# Fitting a nanobody to UPF0102 protein SE15_06040

Let us begin with the surface our nanobody covered: a helix and the neighbouring strand and loops of UPF0102 protein SE15_06040, from Anaerolineae. It offered leucines and a tryptophan to pack against, flanked by acidic side chains.

The target: MKNYNHSLGSWGERLAAAYLAERGFEILERNFYTPYGELDLVIRRANEMVFVEVKTRSSEMFGWPELALTPKKRAHLLNAALYYLEQHPEFEGDWRIDVIAIRRVIGKKSPELLWIENVLA

The starting nanobody: QVQLVESGGGLVQPGGSLRLSCAASRSISDFIYIGWYRQAPGKERESVASHKYLASATYADSVKGRFTISRDNAKNTVYLQMNSLKPEDTAVYYCTTVYRETRRTSWGQGTQVTVSS

Computed backbone of the complex, before any changes:
């Protein structure tokens, strides 16, 4: 549980959802709980379903949040995604897991966003 | 490109048992998901049992305690042991896998299980 950054995480997730919606994705789920952990966003466009892990960092002049996923986190995200897909057998398209990193930069009007597709490839 | 061949279906009386087998054309140790689904006439396909990546088996509530999924990596075969069968278990049963590199669900052609009252 990210206790001290809860509001920052929620803000980051809303930004990511808006960004993805602008690019034609439908937001299917937000903060979807599974026995394997939470899926931050589940989105879909045509035959493509994407499970998005959102990482946020408050003001940092020189860095992004840690973009790499640990082996444990990779297994949890994979199983959470498989759990969701198991409940939606009508979906037969491609799927992947992406990371969206967002940082708020002090003194700047807009946050910075980095979208890394298919991180488990 | 992964071929899955189910066998072991058939006609059985209520209370009986069947063991379904699913032979895979590739090593099942490379799969991140192995499972069984079923589809009864007029109903949507539903998950019955599965093994997810490095996780214990899970079961639909309707079959818990009666069905057991297992695997034999050396034989590239997944099994579904079905005990205490009921008429509502009548369905076509499908073996499914998800291969790590492609992340697409592969399906077998299905095997009919009929539990006659």
């Amino acid at each position: 549980m990210k206790n001290y950054n809860h509001s920052l995480g929620s803000w980051g997730e809303r930004l990511a959802a808006a960004y993805l919606a602008e690019r034609g994705f439908e937001i299917l789920e937000r903060n979807f709980y599974t026995p394997y952990g939470e899926l931050d966003l589940v989105i879909r466009r045509a035959n493509e379903m994407v499970f998005v892990e959102v990482k946020t960092r408050s003001s940092e002049m020189f860095g992004w949040p840690e973009l790499a996923l640990t082996p444990k986190k990779r297994a949890h995200l994979l199983n959470a995604a498989l759990y969701y897909l198991e409940q939606h057998p009508e979906f037969e398209g491609d799927w992947r897991i992406d990371v969206i990193a967002i940082r708020r930069v002090i003194g700047k009007k807009s946050p910075e966003l980095l979208w890394i597709e298919n991180v488990l490839a | 490109q992964v071929q899955l061949v189910e066998s072991g279906g058939g006609l059985v009386q209520p209370g009986g048992s069947l063991r379904l087998s699913c032979a895979a054309s590739r090593s099942i140790s490379d799969f991140i998901y192995i499972g069984w689904y079923r589809q009864a006439p007029g109903k949507e396909r539903e998950s019955v049992a599965s093994h997810k990546y490095l996780a214990s088996a899970t079961y639909a509530d309707s079959v818990k305690g009666r069905f057991t999924i297992s695997r034999d990596n050396a034989k590239n075969t997944v099994y579904l042991q079905m005990n205490s069968l009921k008429p509502e278990d009548t369905a076509v049963y499908y073996c499914t896998t998800v291969y790590r590199e492609t992340r697409r669900t592969s399906w077998g052609q299905g095997t009919q299980v009929t539990v006659s009252s």

Residues are numbered sequentially along each chain, without an antibody scheme. Every structure and binding effect here was computed from a model of the interface, and none was measured.

Initially, the binder's CDR1 lay against target Leu78, Leu82 and Trp95, its CDR2 followed the helix to Glu86, and its CDR3 met the strand at Asp94 and Trp95. Each mutant was made from the best design so far, which I call the template.

## 1. Ser50Arg, Val98Pro and Arg104Lys

Binder Ser50 hydrogen-bonded to target Glu86, Val98 grazed Leu82 and Trp95, and Arg104 formed a salt bridge with Asp94. With all three mutated, the predicted verdict was severe impairment. No reliable pose emerged. Arginine may have crowded Glu86, or proline distorted CDR3, but I could not separate their effects.

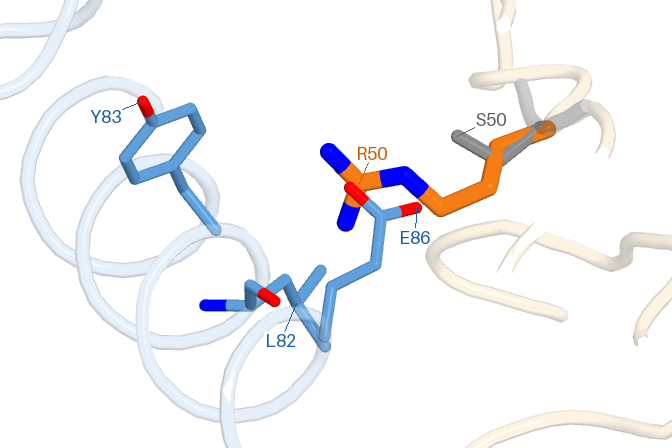
Ser50Arg is laid onto the template's pose, with the old side chain gray, the new one orange, and target Leu82, Tyr83 and Glu86 blue. Dashes in these pictures mark polar contacts in a single prediction; the discussion ignores those that don't recur across predictions.

## 2. Ala55Val and Tyr99Asp

Binder Ala55 brushed target Tyr36 and Asn79, while Tyr99 had no steady partner. Following these mutations, the target was predicted to be bound less well than by the template. The binder's placement became uncertain. Perhaps Tyr99 had supported the shape of CDR3, though either mutation could have been responsible.

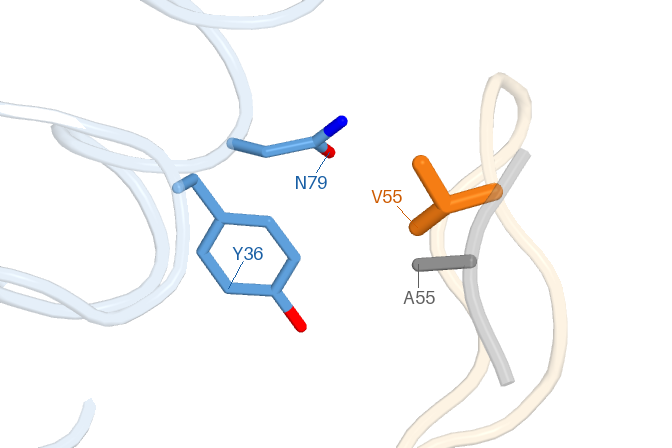
Ala55Val is shown beside target Tyr36 and Asn79.

## 3. Lys52Asn

In CDR2, Lys52 lay against target Tyr36, Asn79, Leu82 and Tyr83 and paired its charge with Glu86. As I read the prediction, Lys52Asn was a large loss for binding. The model found no convincing pose, plausibly because short, neutral asparagine could replace neither the packing nor the salt bridge.

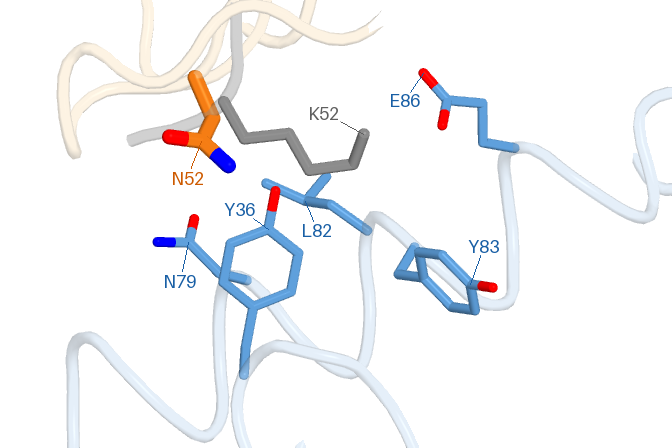
Lys52Asn is laid onto the template's pose among target Tyr36, Asn79, Leu82, Tyr83 and Glu86.

## 4. Lys52His and Thr105Arg

The same lysine changed alongside CDR3's Thr105, which had no lasting target contact. Once both mutations were introduced, the nanobody became a tighter binder in the model, and our new template.

His52 lacked the salt bridge but packed against target Tyr36, Leu82 and Tyr83 and hydrogen-bonded to Asn79's backbone. Arg105 bonded to the backbone of target Leu85, His88 and Phe91 and rested on Pro89, while binder Val98 settled against Leu82. Arginine suits the exposed carbonyls at a helix's end, but either mutation might have supplied the gain.

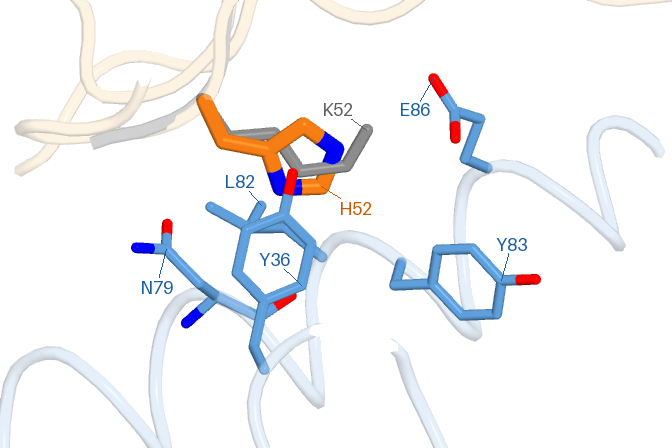
Lys52His is shown among target Tyr36, Asn79, Leu82, Tyr83 and Glu86.

## 5. Arg103Lys

In CDR3, Arg103 held target Trp95 through packing and a backbone hydrogen bond, and also bonded to Asn118. On this prediction, Arg103Lys made binding essentially no different, so the template stayed. Lysine kept both Trp95 contacts and lost Asn118, while binder His52 gained a bond to target Tyr36. The Asn118 bond therefore seemed dispensable.

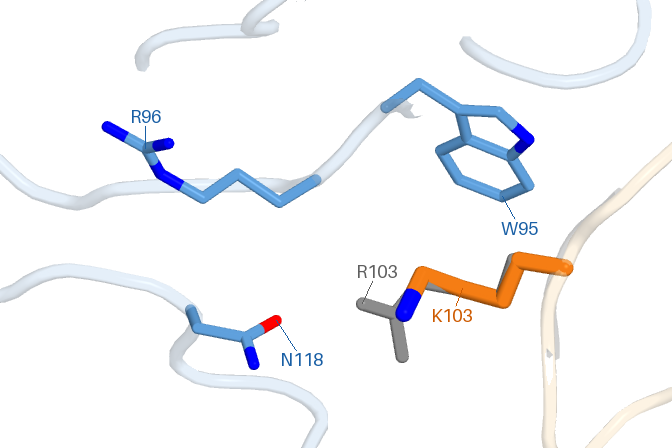
Arg103Lys is shown with target Trp95, Arg96 and Asn118.

## 6. Ala55Tyr

Back in CDR2, Ala55 only skimmed target Tyr36 and Asn79. Compared with the template, the binder carrying Ala55Tyr showed a large loss of predicted affinity. It had no dependable pose, and I suspected that the ring was too bulky for this spot.

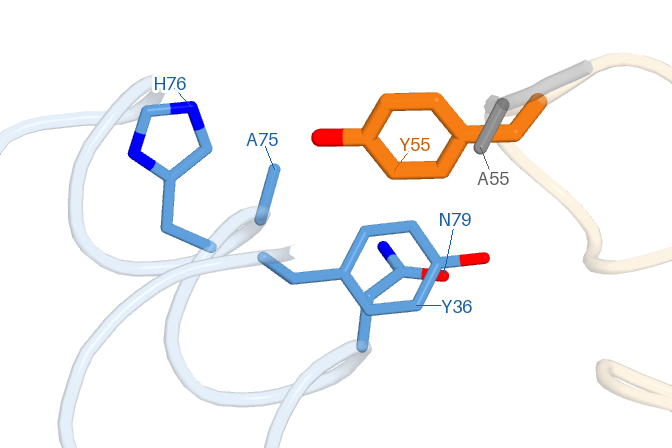
Ala55Tyr is shown with target Tyr36, Ala75, His76 and Asn79.

## 7. Val98Ile

Val98, in CDR3, rested against target Leu82. With isoleucine introduced, the computed verdict was improvement, and this mutant became the template. Yet Ile98 only grazed Leu82 and Trp95, and binder Arg105 lost its bonds to target His88 and Phe91. The contacts did not explain the gain.

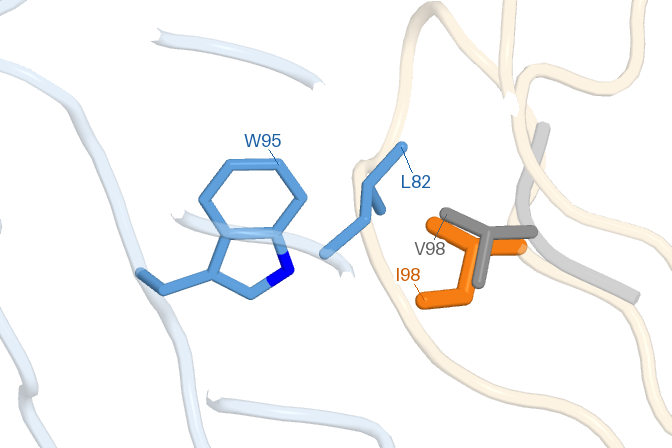
Val98Ile is shown beside target Leu82 and Trp95.

## 8. Arg103Lys and Arg104Lys

Binder Arg103 engaged target Trp95 and Asn118, and Arg104 paired with Asp94. Following both mutations, the target was predicted to be bound about as well as by the template, which was retained. Lys103 kept the packing and one of two hydrogen bonds to Trp95, but lost Asn118. Lys104 preserved the salt bridge, suggesting that either positive side chain could serve.

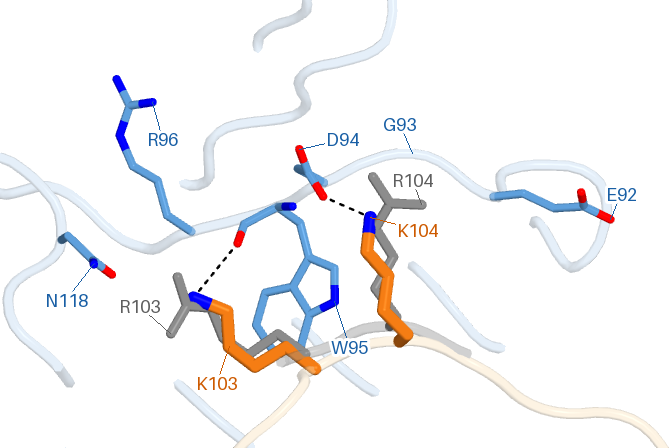
Arg103Lys and Arg104Lys are shown with target residues including Asp94, Trp95 and Asn118.

## 9. Ser50Leu and Tyr53Ile

In CDR2, Ser50 bonded to target Glu86, while Tyr53 leaned on Leu78 and bonded through its backbone to Asn79. To my eye, this pair was a heavy loss for predicted binding. No trustworthy pose remained. Leucine's side chain cannot hydrogen-bond to glutamate, and isoleucine lacks tyrosine's flat face, so either may have hurt.

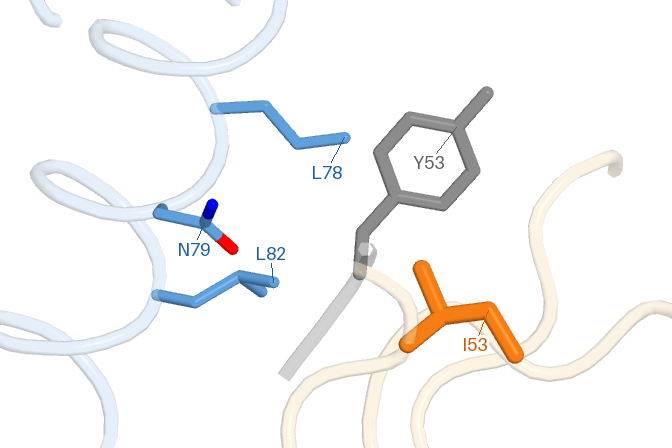
Tyr53Ile is shown with target Leu78, Asn79 and Leu82.

## 10. Ile32Leu and Arg103Ile

CDR1's Ile32 nestled among target Leu78, Leu82 and Trp95, and Arg103 met Trp95 and Asn118. Once these were mutated, the nanobody became a weaker binder in the model.

Leu32 kept all three partners, but Ile103 retained only its backbone bond to Trp95. Binder His52 and Ile98 gained contacts, whereas Tyr33 lost its bond to target Glu86 and Tyr53 let go of Leu78 and Asn79. I inferred a shift across the interface, attributable to neither mutation alone on this evidence.

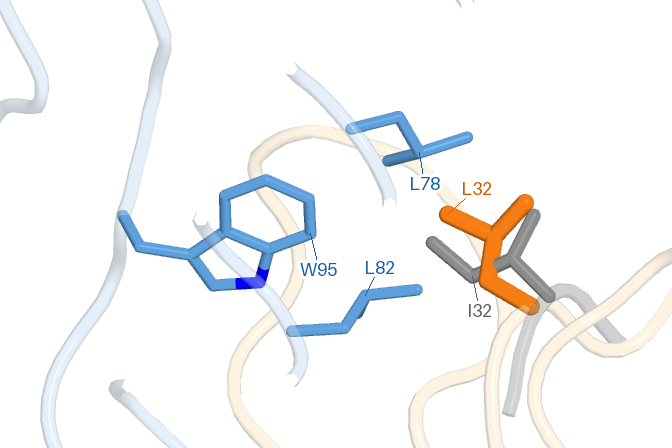
Ile32Leu is shown among target Leu78, Leu82 and Trp95.

## 11. Ser50Glu, Tyr53Ser and Arg103Gly

Binder Ser50 contacted target Glu86, Tyr53 met Leu78 and Asn79, and Arg103 held Trp95 and Asn118. On this prediction, the three mutations made binding much weaker. The pose was unresolved. Glutamate may have repelled Glu86, while serine and glycine offered little to pack with.

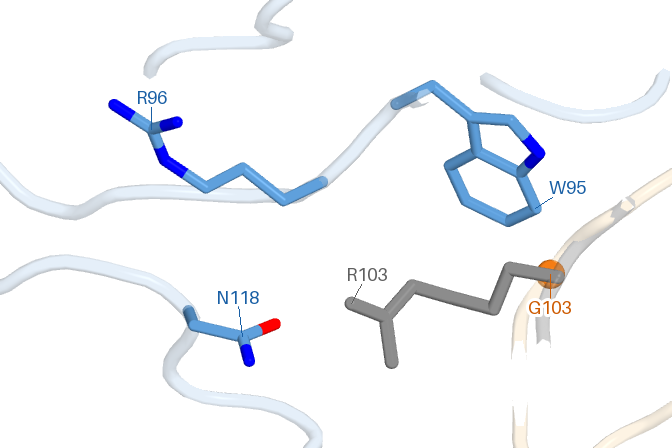
Arg103Gly is laid onto the template's pose beside target Trp95, Arg96 and Asn118.

## 12. Arg100Ala, Arg103Lys and Arg104Lys

In CDR3, Arg100 had no steady partner, while Arg103 and Arg104 engaged the target's strand. Compared with the template, this mutant showed no appreciable change in predicted affinity and was not carried forward. The lysines still held target Trp95 and Asp94, and Ala100 remained unengaged, so Arg100 apparently contributed little.

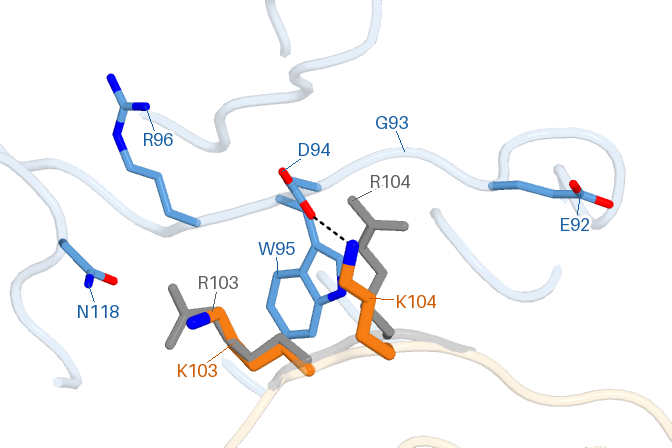
Arg103Lys and Arg104Lys are shown near target Glu92 through Arg96 and Asn118.

## 13. Ile32Asp, Tyr53Arg and Arg105Tyr

Binder Ile32 and Tyr53 covered the hydrophobic patch around target Leu78, and Arg105 bonded to Leu85's backbone. With these mutations introduced, the predicted verdict was severe impairment. The model could not place the binder reliably. Burying charges against that patch was a likely cost, though losing Arg105 might also have mattered.

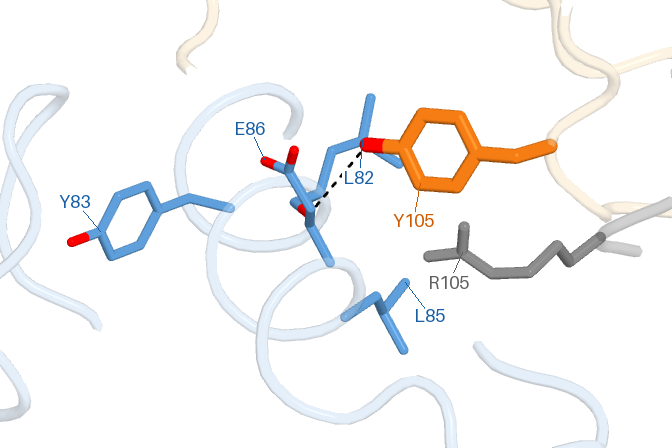
Arg105Tyr is shown with target Leu82, Tyr83, Leu85 and Glu86.

## 14. Leu54Arg, Ala55Val and Arg103Lys

Binder Leu54 had no stable contact, Ala55 brushed target Tyr36 and Asn79, and Arg103 held Trp95 and Asn118. Following these mutations, the target was predicted to be bound better, and all three entered the template.

Val55 now packed against Tyr36, Arg54 found no steady partner, and Lys103 stayed on Trp95. Since Arg103Lys had been neutral, valine's packing was a tempting explanation, which would point to Tyr99Asp as the trouble in mutant 2. Still, I could not exclude a contribution from Arg54.

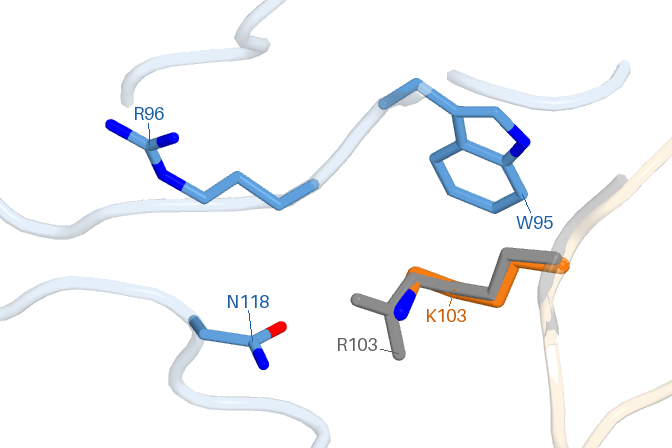
Arg103Lys is shown beside target Trp95, Arg96 and Asn118.

## 15. Tyr53Arg and Arg104His

Binder Tyr53 touched target Leu78 and Asn79, and Arg104 paired with Asp94. As I saw the prediction, these mutations were a large loss for binding. No credible pose emerged. Arginine probably suited Leu78 poorly, and histidine, being mostly neutral, may have given up the salt bridge.

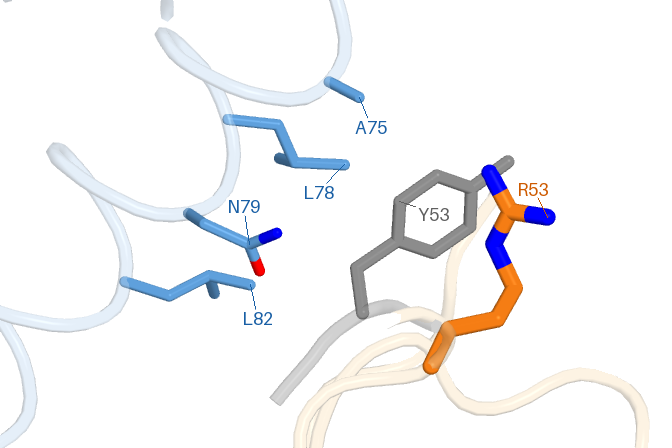
Tyr53Arg is laid onto the template's pose near target Ala75, Leu78, Asn79 and Leu82.

## 16. Tyr53Val and Ile98Leu

Binder Tyr53 still lay on target Leu78, while Ile98 lightly touched Leu82, Leu85 and Trp95. Once both were mutated, the nanobody became a far weaker binder in the model, with no settled pose. Valine may have been too short to replace the ring, although leucine's effect was not isolated.

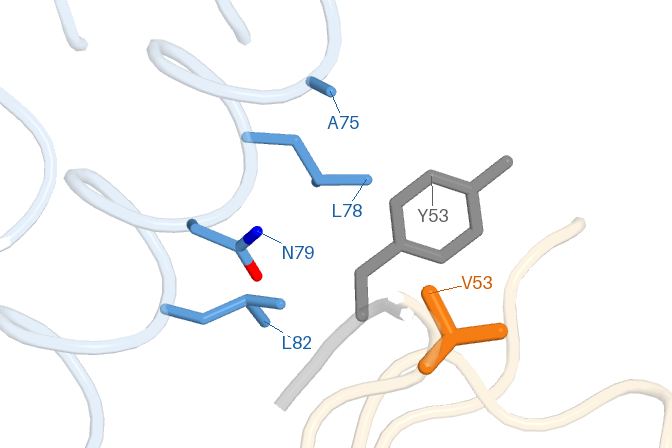
Tyr53Val is laid onto the template's pose near target Ala75, Leu78, Asn79 and Leu82.

## 17. His52Tyr, Lys103Val and Arg104Lys

Binder His52 sat among target Tyr36, Leu82 and Tyr83, Lys103 lay on Trp95, and Arg104 paired with Asp94. On this prediction, the mutations made binding much weaker, and the pose became uncertain. Because Arg104Lys had been tolerated, I suspected crowding by tyrosine or poorer packing by valine.

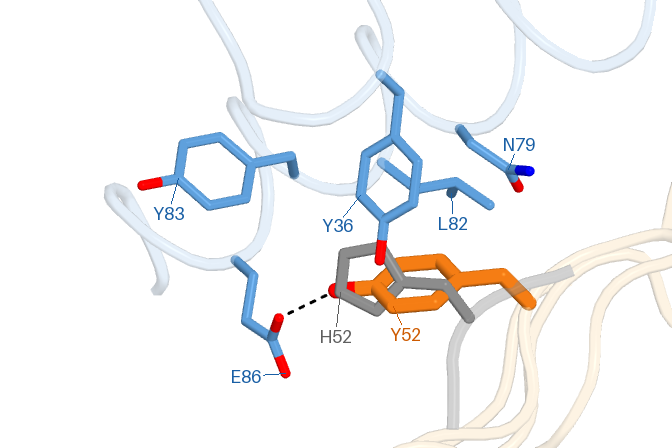
His52Tyr is shown among target Tyr36, Asn79, Leu82, Tyr83 and Glu86.

## What this target wanted

The best design was mutant 14: QVQLVESGGGLVQPGGSLRLSCAASRSISDFIYIGWYRQAPGKERESVASHHYRVSATYADSVKGRFTISRDNAKNTVYLQMNSLKPEDTAVYYCTTIYRETKRRSWGQGTQVTVSS

It carried Lys52His, Leu54Arg, Ala55Val, Val98Ile, Arg103Lys and Thr105Arg. Its interface was confidently modelled, and its predicted binding was far better than the starting nanobody's.

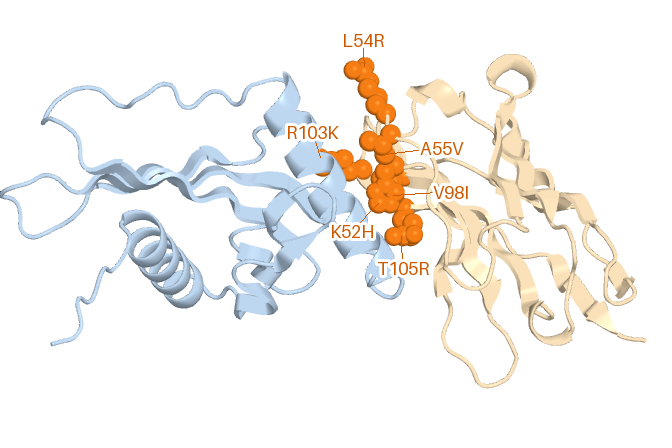
The final complex is shown with the target pale blue, the binder pale orange, and side chains that differ from the start as orange spheres.

On the target's Leu78, Leu82 and Trp95, the predictions favored hydrophobic cover from binder Ile32, Tyr33 and Tyr53, with isoleucine preferred to valine at nearby position 98. Around target Glu86, they favored hydroxyl donors: binder Tyr33, Ser47 and Ser50, with Tyr37 bonding to its backbone. The framework's Tyr37 and Trp107 also covered target Pro89.

Beside target Tyr36, the favored design placed medium-sized side chains, His52 and Val55. In CDR3, the predictions favored long, positive ones: lysine or arginine at 103 to lie on target Trp95, either at 104 to pair with Asp94, and arginine at 105 to reach Leu85's backbone.

The clearest things to avoid were asparagine at binder position 52 and tyrosine at 55, each tested alone. The predictions also disfavored every mutant that replaced Ile32, Ser50 or Tyr53, or put isoleucine, valine or glycine at 103, though those mutations always came with others.